Substitutions in an antibody Fv against a viral HNH endonuclease

The target is a viral HNH endonuclease, or possibly one domain of it: MYISKKMKCISVNHGRSGMFKPGEIYMAQKLKSSTGSFYVRNSKGHLMFLNGGEGTKVMAHAMVIAEFEEVKDGDK

The starting Fv, with heavy and light chains each numbered sequentially: VH: EVQLVESGPALVKPTQTLTLTCSFSGFSLSTSGIDASWIRQPPGKALEWLALIYYSDGSNYITYSSSLKTRLTISKDTSKSQVVLTMTNMDPVDTATYYCARTYQIDEKRNFFFYLWGRGTLVTVSS VL: QPVLTQPPSASGTPGQRVTISCSGSSSIIGKSPVSWYQQVPGTAPKLLIYGPNFYSSGVPDRFSGSKSATSASLAISGLQSEDEADYYCAAWDSSLGDPGVFGGGTKLTVL

Here is the predicted structure of the unmutated complex.
């Protein structure tokens, strides 16, 4: 069983702009039983962890690749 | 900003028991949420997986390398955000860099990968 | 007799495409996703790729993975000097129930 939440991309690090587009909504997903990070599918179809900012950032080591904010039910 | 740091002795005498601690920072462990492995690498040689501990549906599960099972114990202390490996009866052939790694299960088939590694700690076993 | 077999070395010049293979039985590679790790000398391994579509966030687009029933490949296009490293494949050994088996590693030299 998987759980999902909507994440709106706020910003993307230069040089990585082909992976995520600011303003677009991505589905974050993980196994319900997992205690690990949610992951998102980027524009190339690759899965990447929301491993920084308490689940709001895709990080490569210390570099922020992209930032996201959660879209709550009832919000658009 | 998740970090893993291995700690333990740099030198162990033959027959002694090795205890290594992996400390996690930058995320919560309030529900026993660490899935972690230990992997070692003798100098100039390949990586060798040793042990896995993972949490699923209210229980912890543990698997050891079948060749080393009788010598290994892995446990976690969630109050300290730590995973501990104990290896008994150390021998000079056990000289290696020991890594802890955050382990992830992406599907229900119990296939794991090691997505975040500590810096490693060299353990030398010598008289 | 490693369960997963990699060539001990590979080489290429900047700009070339290099492929590193990982061979095993269909009971392992055919049934389990393969992960790939990069280890720059003197540093810890880092995950590059797991299975067909999980890529570590810091991995350049020029890295890709593929798999058949008995073999997996890591491809590096547009080879660069910083790609010089050791590369390991790993998979679950379903015949023994072990959650992880590493290949012997491939030392990639950039000429």
């Amino acid at each position: 069983m998987y759980i999902s939440k909507k994440m709106k991309c706020i910003s993307v690090n230069h040089g990585r702009s082909g992976m995520f587009k600011p303003g677009e909504i991505y589905m974050a997903q993980k196994l319900k039983s997992s205690t690990g990070s949610f992951y998102v599918r980027n524009s190339k179809g690759h899965l990447m962890f929301l491993n920084g900012g308490e689940g709001t950032k895709v990080m490569a080591h210390a570099m922020v690749i992209a930032e996201f904010e959660e879209v709550k039910d009832g919000d658009k | 900003e998740v970090q893993l740091v291995e700690s333990g002795p740099a030198l162990v005498k033959p027959t002694q028991t090795l205890t290594l601690t992996c400390s996690f920072s930058g995320f919560s462990l309030s529900t026993s949420g660490i899935d972690a492995s230990w992997i070692r690498q003798p100098p100039g040689k390949a990586l060798e997986w040793l042990a896995l501990i993972y949490y699923s549906d209210g229980s912890n599960y543990i698997t050891y390398s079948s060749s080393l099972k009788t010598r290994l114990t892995i446990s976690k202390d969630t109050s300290k955000s730590q995973v501990v490996l104990t290896m008994t009866n150390m021998d000079p052939v056990d000289t290696a860099t020991y890594y802890c790694a955050r382990t992830y299960q992406i599907d229900e088939k119990r296939n794991f990968f090691f997505y975040l590694w500590g810096r490693g700690t060299l353990v030398t076993v010598s008289s | 007799q490693p369960v997963l077999t990699q060539p001990p070395s590979a080489s290429g010049t900047p700009g070339q495409r290099v492929t590193i293979s990982c061979s095993g039985s269909s009971s392992i590679i055919g049934k389990s996703p393969v992960s790939w790790y990069q280890q720059v000398p003197g540093t810890a391994p880092k995950l590059l790729i797991y299975g067909p579509n999980f890529y570590s966030s810091g991995v350049p687009d020029r890295f890709s993975g593929s798999k058949s029933a008995t073999s997996a490949s890591l491809a590096i296009s547009g080879l660069q000097s910083e790609d010089e490293a050791d590369y390991y494949c790993a998979a679950w050994d379903s015949s023994l129930g072990d959650p992880g088996v590493f290949g012997g590693g491939t030392k990639l030299t950039v000429l």

All structures and binding outcomes here are computed predictions, and none has been checked by experiment.

Candidate 1 carries heavy Y115L and light Y55I. Heavy Y115, in CDR-H3, rests against target F49. Light Y55, in CDR-L2, lies against target H46 and forms a backbone-to-backbone hydrogen bond with target L47. The predicted effect is negative, and the starting design remains the parent sequence. The model cannot place the candidate reliably, so its new contacts are unknown. Both substitutions trade a flat ring for a shorter aliphatic group, which may fit the target's rings less well.

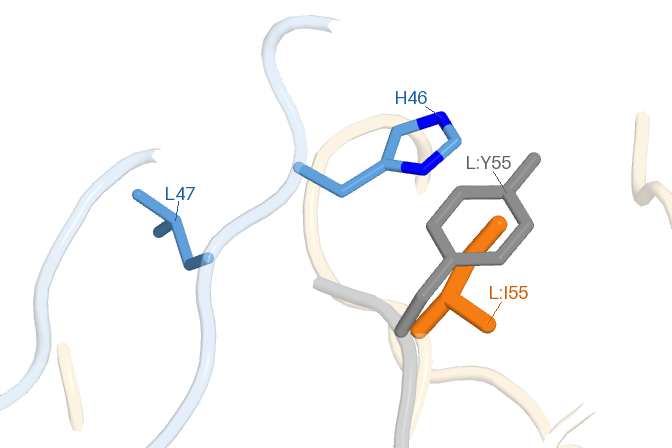
Light Y55I beside target H46 and L47, with the old side chain in gray, the new one in orange and target residues in blue. These views use one predicted model apiece and draw its polar contacts as dashes; the text follows the consensus of the predictions, so the two can differ.

Candidate 2 combines heavy Y104G with light F54L. Heavy Y104, in CDR-H3, packs against target G36 and F49 and hydrogen bonds to the backbone of target S37. Light F54, in CDR-L2, covers target L47 and F49. By the model, this candidate is much less likely to bind, and no dependable pose emerges. Two rings disappear from around target F49 at once, which probably leaves that hydrophobic patch poorly covered.

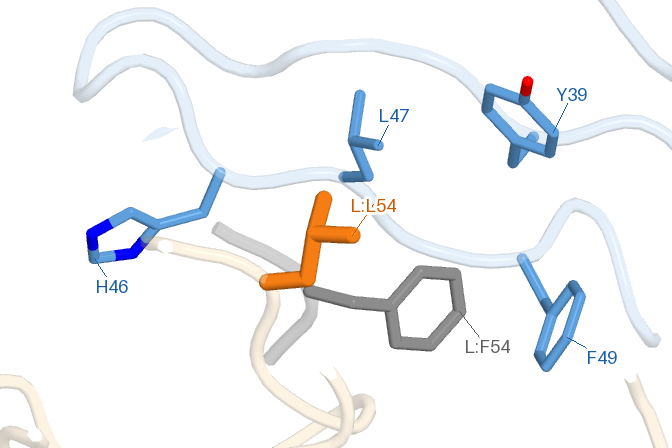
Light F54L, laid onto the earlier design's pose, with target Y39, H46, L47 and F49.

Candidate 3 makes heavy Y104H and heavy F113W, both in CDR-H3 and both at residues that touch target F49. The predicted effect is strongly negative, with no settled binding geometry. Aromatic character alone is evidently not enough. Histidine is smaller and more polar than tyrosine, tryptophan is bulkier than phenylalanine, and either could spoil a close fit.

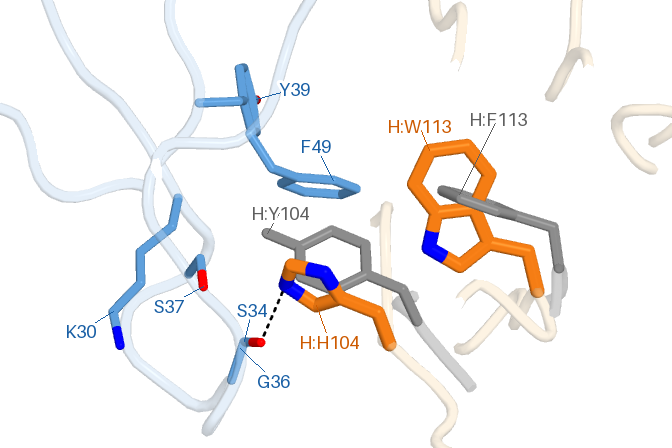
Heavy Y104H and F113W with target K30, S34, G36, S37, Y39 and F49.

Candidate 4 pairs heavy D107Y with light F54D. Heavy D107 only grazes target Y2 and L31, while light F54 sits on target L47 and F49. Binding becomes far less likely in the model, which finds no convincing pose. Burying a carboxylate against leucine and phenylalanine is costly and is a plausible cause, though the added tyrosine may contribute.

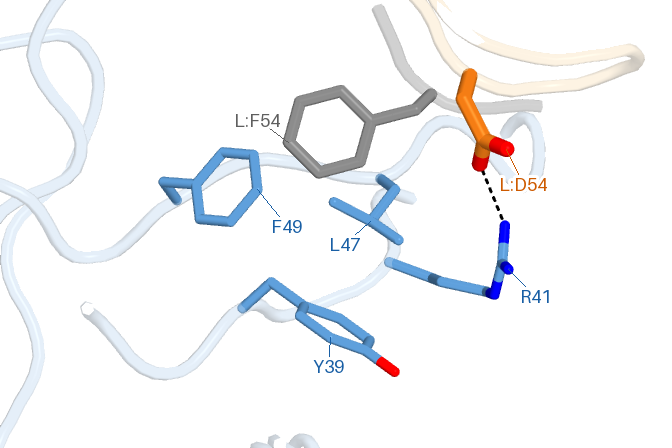
Light F54D with target Y39, R41, L47 and F49.

Candidate 5 has heavy T31V and heavy Y115N. Heavy T31, in CDR-H1, has no lasting contact with the target, and heavy Y115 touches target F49. Here the predicted effect is negative and the placement uncertain. Asparagine, like leucine earlier, may be too short to stand in for the tyrosine ring.

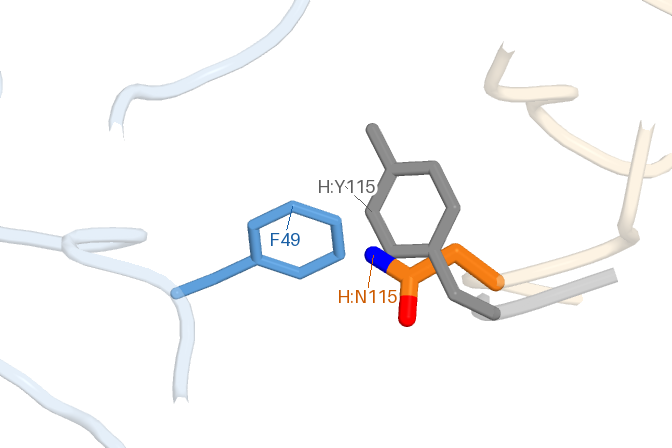
Heavy Y115N beside target F49.

Candidate 6 introduces heavy Q105Y and light Y55V. Heavy Q105, in CDR-H3, leans on target L31, and light Y55 meets target H46 and L47. The model rates it much less likely to bind and gives no trustworthy complex. Valine can still make a backbone hydrogen bond but offers target H46 little surface, and a rigid tyrosine may not fit where glutamine did.

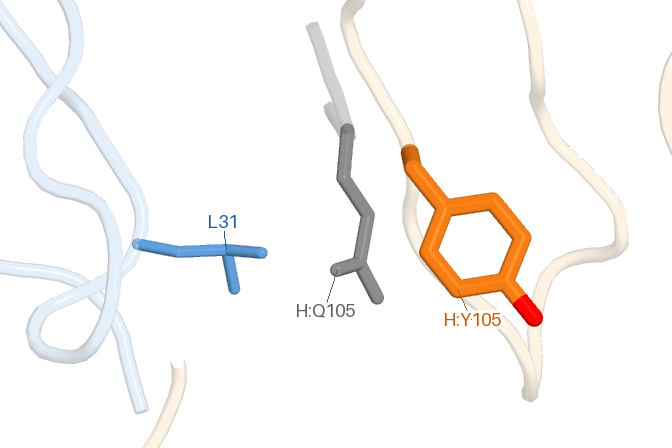
Heavy Q105Y, laid onto the earlier design's pose, beside target L31.

Candidate 7 carries heavy D35Y in CDR-H1 and heavy D57N in CDR-H2. These aspartates brush target T35 and S33, respectively. The predicted effect is strongly negative, and the pose is unresolved. Such faint contacts do not explain the loss, although a large ring at heavy 35 might crowd the target loop or neighboring antibody residues.

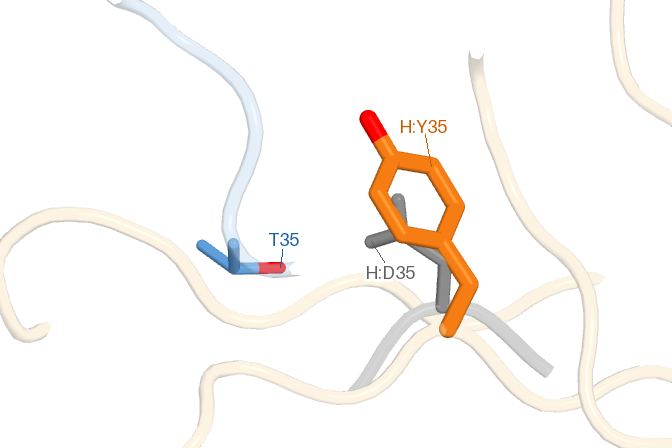
Heavy D35Y beside target T35.

Candidate 8 combines heavy E108G with light F54Y. Heavy E108, in CDR-H3, hydrogen bonds to the backbone of target M1 and lies along target L31. Light F54 packs against target L47 and F49. Predicted binding falls sharply, leaving no reliable pose. Glycine removes the side chain that holds the target's N-terminus and may loosen the loop, while the new hydroxyl may sit badly in a nonpolar site.

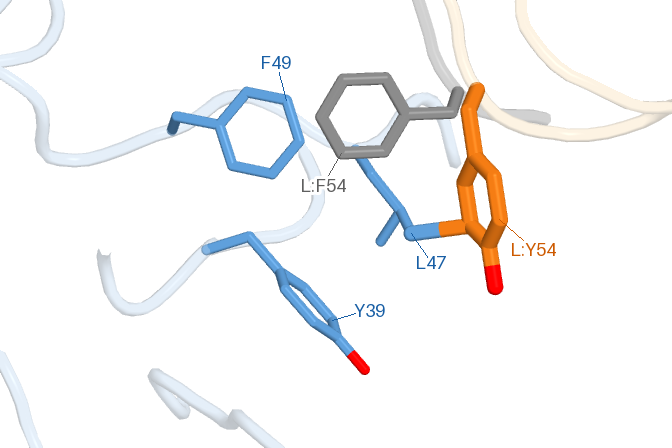
Light F54Y with target Y39, L47 and F49.

Candidate 9 makes heavy S56A and light Y55T. Heavy S56, in CDR-H2, has only a glancing contact with target S33, whereas light Y55 engages target H46 and L47. This pair is far less likely to bind, by the model, and cannot be positioned with confidence. Isoleucine, valine and threonine at light 55 all accompany losses, suggesting that a beta-branched side chain is a poor replacement for the ring.

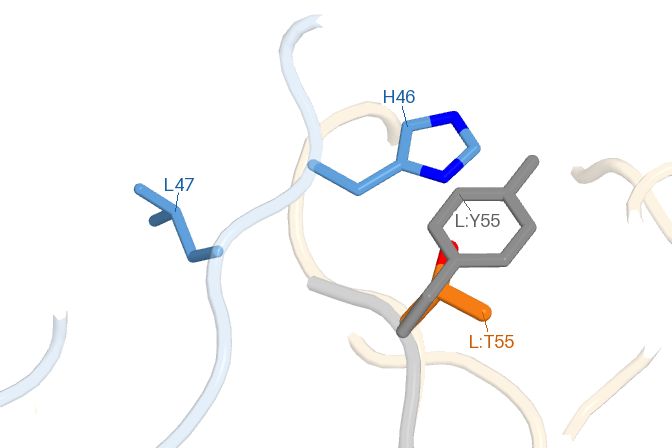
Light Y55T with target H46 and L47.

Candidate 10 pairs heavy Y115L, at the contact with target F49, with light N53G. Light N53, in CDR-L2, touches target L47 and hydrogen bonds with it backbone to backbone. The predicted effect is negative, without a clear pose. Glycine gives up side-chain packing and could make the backbone pairing less stable. However, heavy Y115L also appears in the similar result for candidate 1 and might account for both.

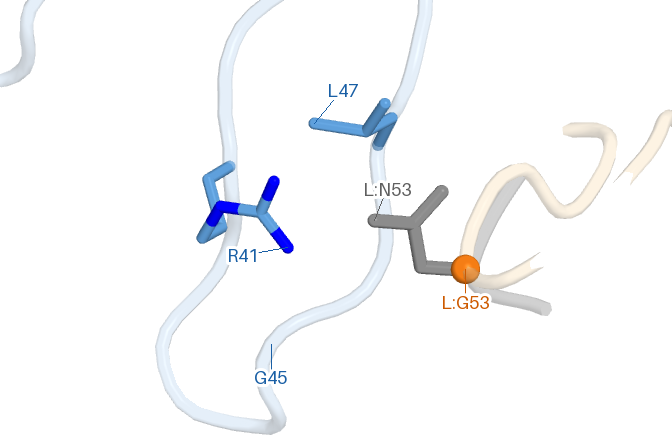
Light N53G with target R41, G45 and L47.

Candidate 11 has heavy Y104F and light F54S. Both original rings contact target F49, and the tyrosine also hydrogen bonds to target S37. The model makes binding much less likely and settles on no firm arrangement. Serine is probably too small and polar for the patch at target L47 and F49, so this result cannot show whether the tyrosine hydroxyl matters.

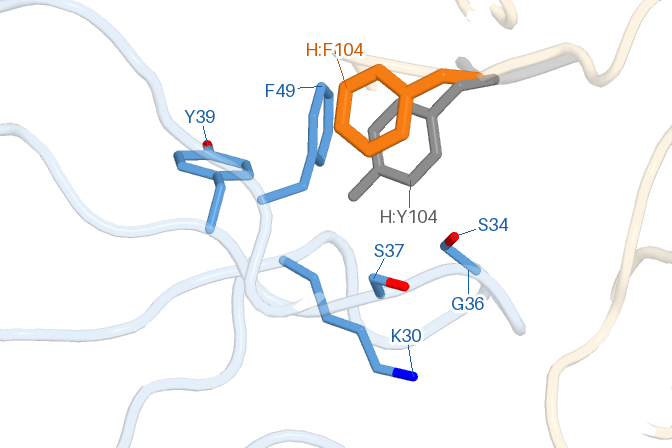
Heavy Y104F with target K30, S34, G36, S37, Y39 and F49.

Candidate 12 changes two neighbors in CDR-L2, light S56E and light S57A. Light S56 has no persistent target contact, and light S57 hydrogen bonds to the backbone of target M59. The predicted effect is positive, and this candidate becomes the parent sequence. Light E56 just reaches target N51 and M59, and light A57 packs against target A60 in place of the old hydrogen bond. Light D61, in the framework, loses its packing against target K44. A snug methyl contact may suit this spot better than a hydroxyl, but the two substitutions are not tested apart.

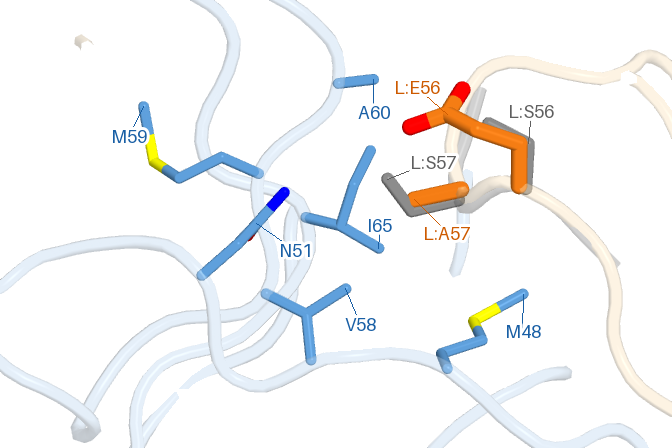
Light S57A and S56E with target M48, N51, V58, M59, A60 and I65.

Candidate 13 adds heavy I106V and heavy E108G to the new parent sequence. There, heavy I106 makes a backbone hydrogen bond to target Y2 and touches target Y39 and F49. Heavy E108 hydrogen bonds to target M1 and packs against target Y2 and L31. A strongly negative effect is predicted, with no credible pose. This second large loss involving heavy E108G suggests that the glutamate helps anchor CDR-H3, though the shorter valine could share the blame.

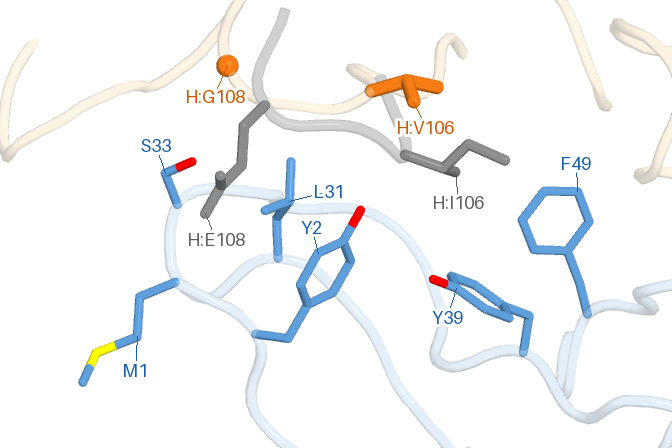
Heavy I106V and E108G with target M1, Y2, L31, S33, Y39 and F49.

Candidate 14 carries heavy F113M and light N53E. Heavy F113 rests on target F49, and light N53 has both packing and a backbone hydrogen bond with target L47. By the model it is more likely to bind, and it takes over as the parent sequence. Both new residues keep those contacts, while heavy I106 loses its hydrogen bond to target Y2 and its packing against target Y39. The contacts therefore do not explain the gain. Flexible methionine may settle around target F49 more easily than a ring, and glutamate may complement nearby target R41, although no salt bridge is seen there.

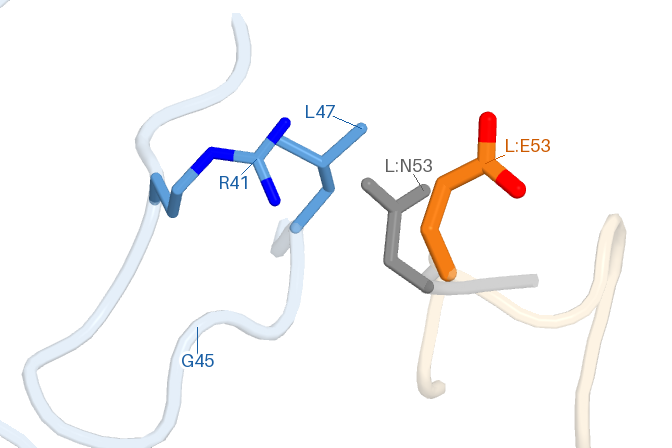
Light N53E with target R41, G45 and L47.

Candidate 15 combines heavy Y104T with light A57I. In the current parent sequence, heavy Y104 packs against target G36 and F49, while light A57 touches target A60 and makes a backbone hydrogen bond to target R16. The predicted effect is strongly negative, and the complex is poorly defined. Threonine probably cannot span the surface that tyrosine covers, and isoleucine may be too large for a site that accepts serine and alanine.

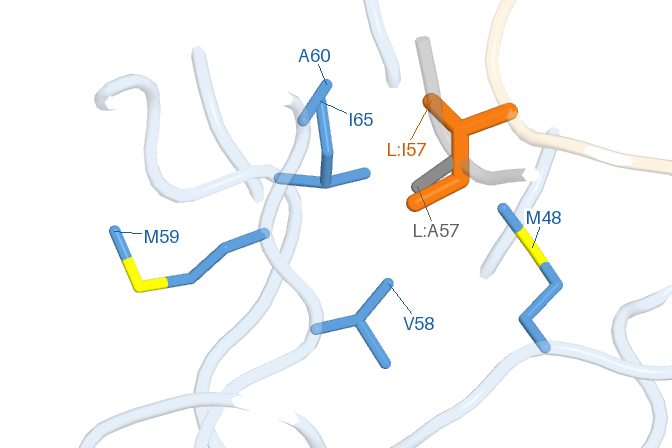
Light A57I with target M48, V58, M59, A60 and I65.

Candidate 16 makes heavy Q105L and light W92V. Heavy Q105 lies against target L31 and hydrogen bonds through its backbone to target S34. Light W92, in CDR-L3, makes no consistent target contact. The predicted effect is neutral, so the parent sequence stays. Heavy L105 preserves both interactions, light V92 likewise has no regular contact, and heavy R102 loses a hydrogen bond to the backbone of target T35. The glutamine amide appears dispensable, presumably because leucine offers similar packing and the hydrogen bond uses the main chain.

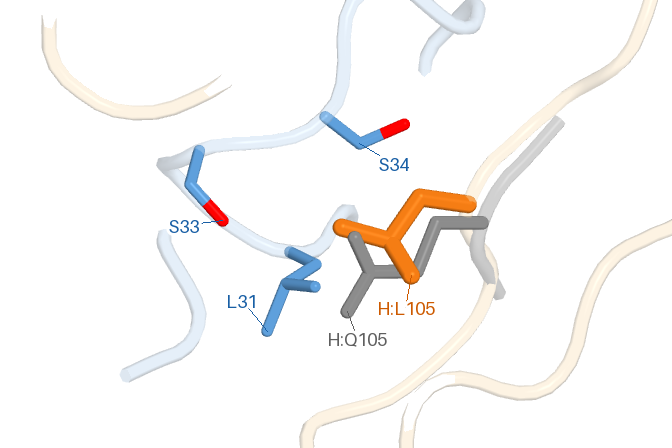
Heavy Q105L with target L31, S33 and S34.

The best design is candidate 14, which carries heavy F113M and light N53E, S56E and S57A. By the model it is far more likely to bind than the starting Fv, with moderate confidence in the interface.

Its sequence is: VH: EVQLVESGPALVKPTQTLTLTCSFSGFSLSTSGIDASWIRQPPGKALEWLALIYYSDGSNYITYSSSLKTRLTISKDTSKSQVVLTMTNMDPVDTATYYCARTYQIDEKRNFMFYLWGRGTLVTVSS VL: QPVLTQPPSASGTPGQRVTISCSGSSSIIGKSPVSWYQQVPGTAPKLLIYGPEFYEAGVPDRFSGSKSATSASLAISGLQSEDEADYYCAAWDSSLGDPGVFGGGTKLTVL

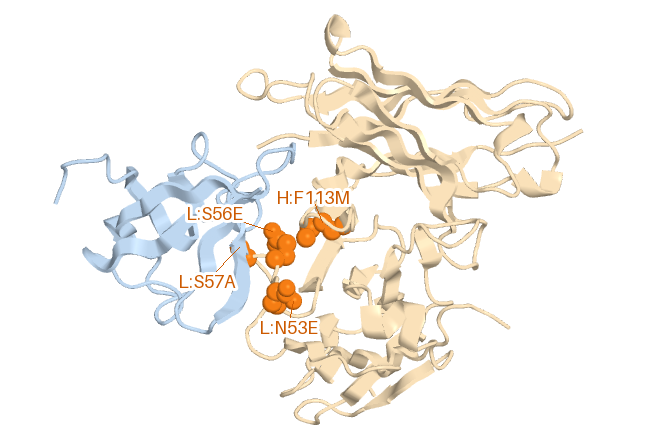
The whole final complex, with the target in pale blue, the binder in pale orange and the side chains that differ from the start as orange spheres.

For this target, the predictions favor a hydrophobic enclosure around target F49, built from heavy Y104, M113 and Y115 and light F54. They favor keeping the original rings at heavy 104, heavy 115 and light 54, while heavy 113 accepts methionine. Along the same target strand, they favor backbone pairing of light E53 and Y55 with target L47, with the tyrosine ring against target H46. Light 57 seems to need a small side chain facing target A60.

Around this core, the favored design uses heavy E108 to reach target M1, heavy D35 and R102 to hydrogen bond with target T35, and light D61 for a salt bridge with target K44. Either glutamine or leucine at heavy 105 can cover target L31. The predictions argue against shrinking the core rings or making them more polar, putting glycine at heavy 108, and adding bulk at heavy 35, 105 or 113 or light 57. Because every substitution is tested with a partner, each single-position preference remains an inference.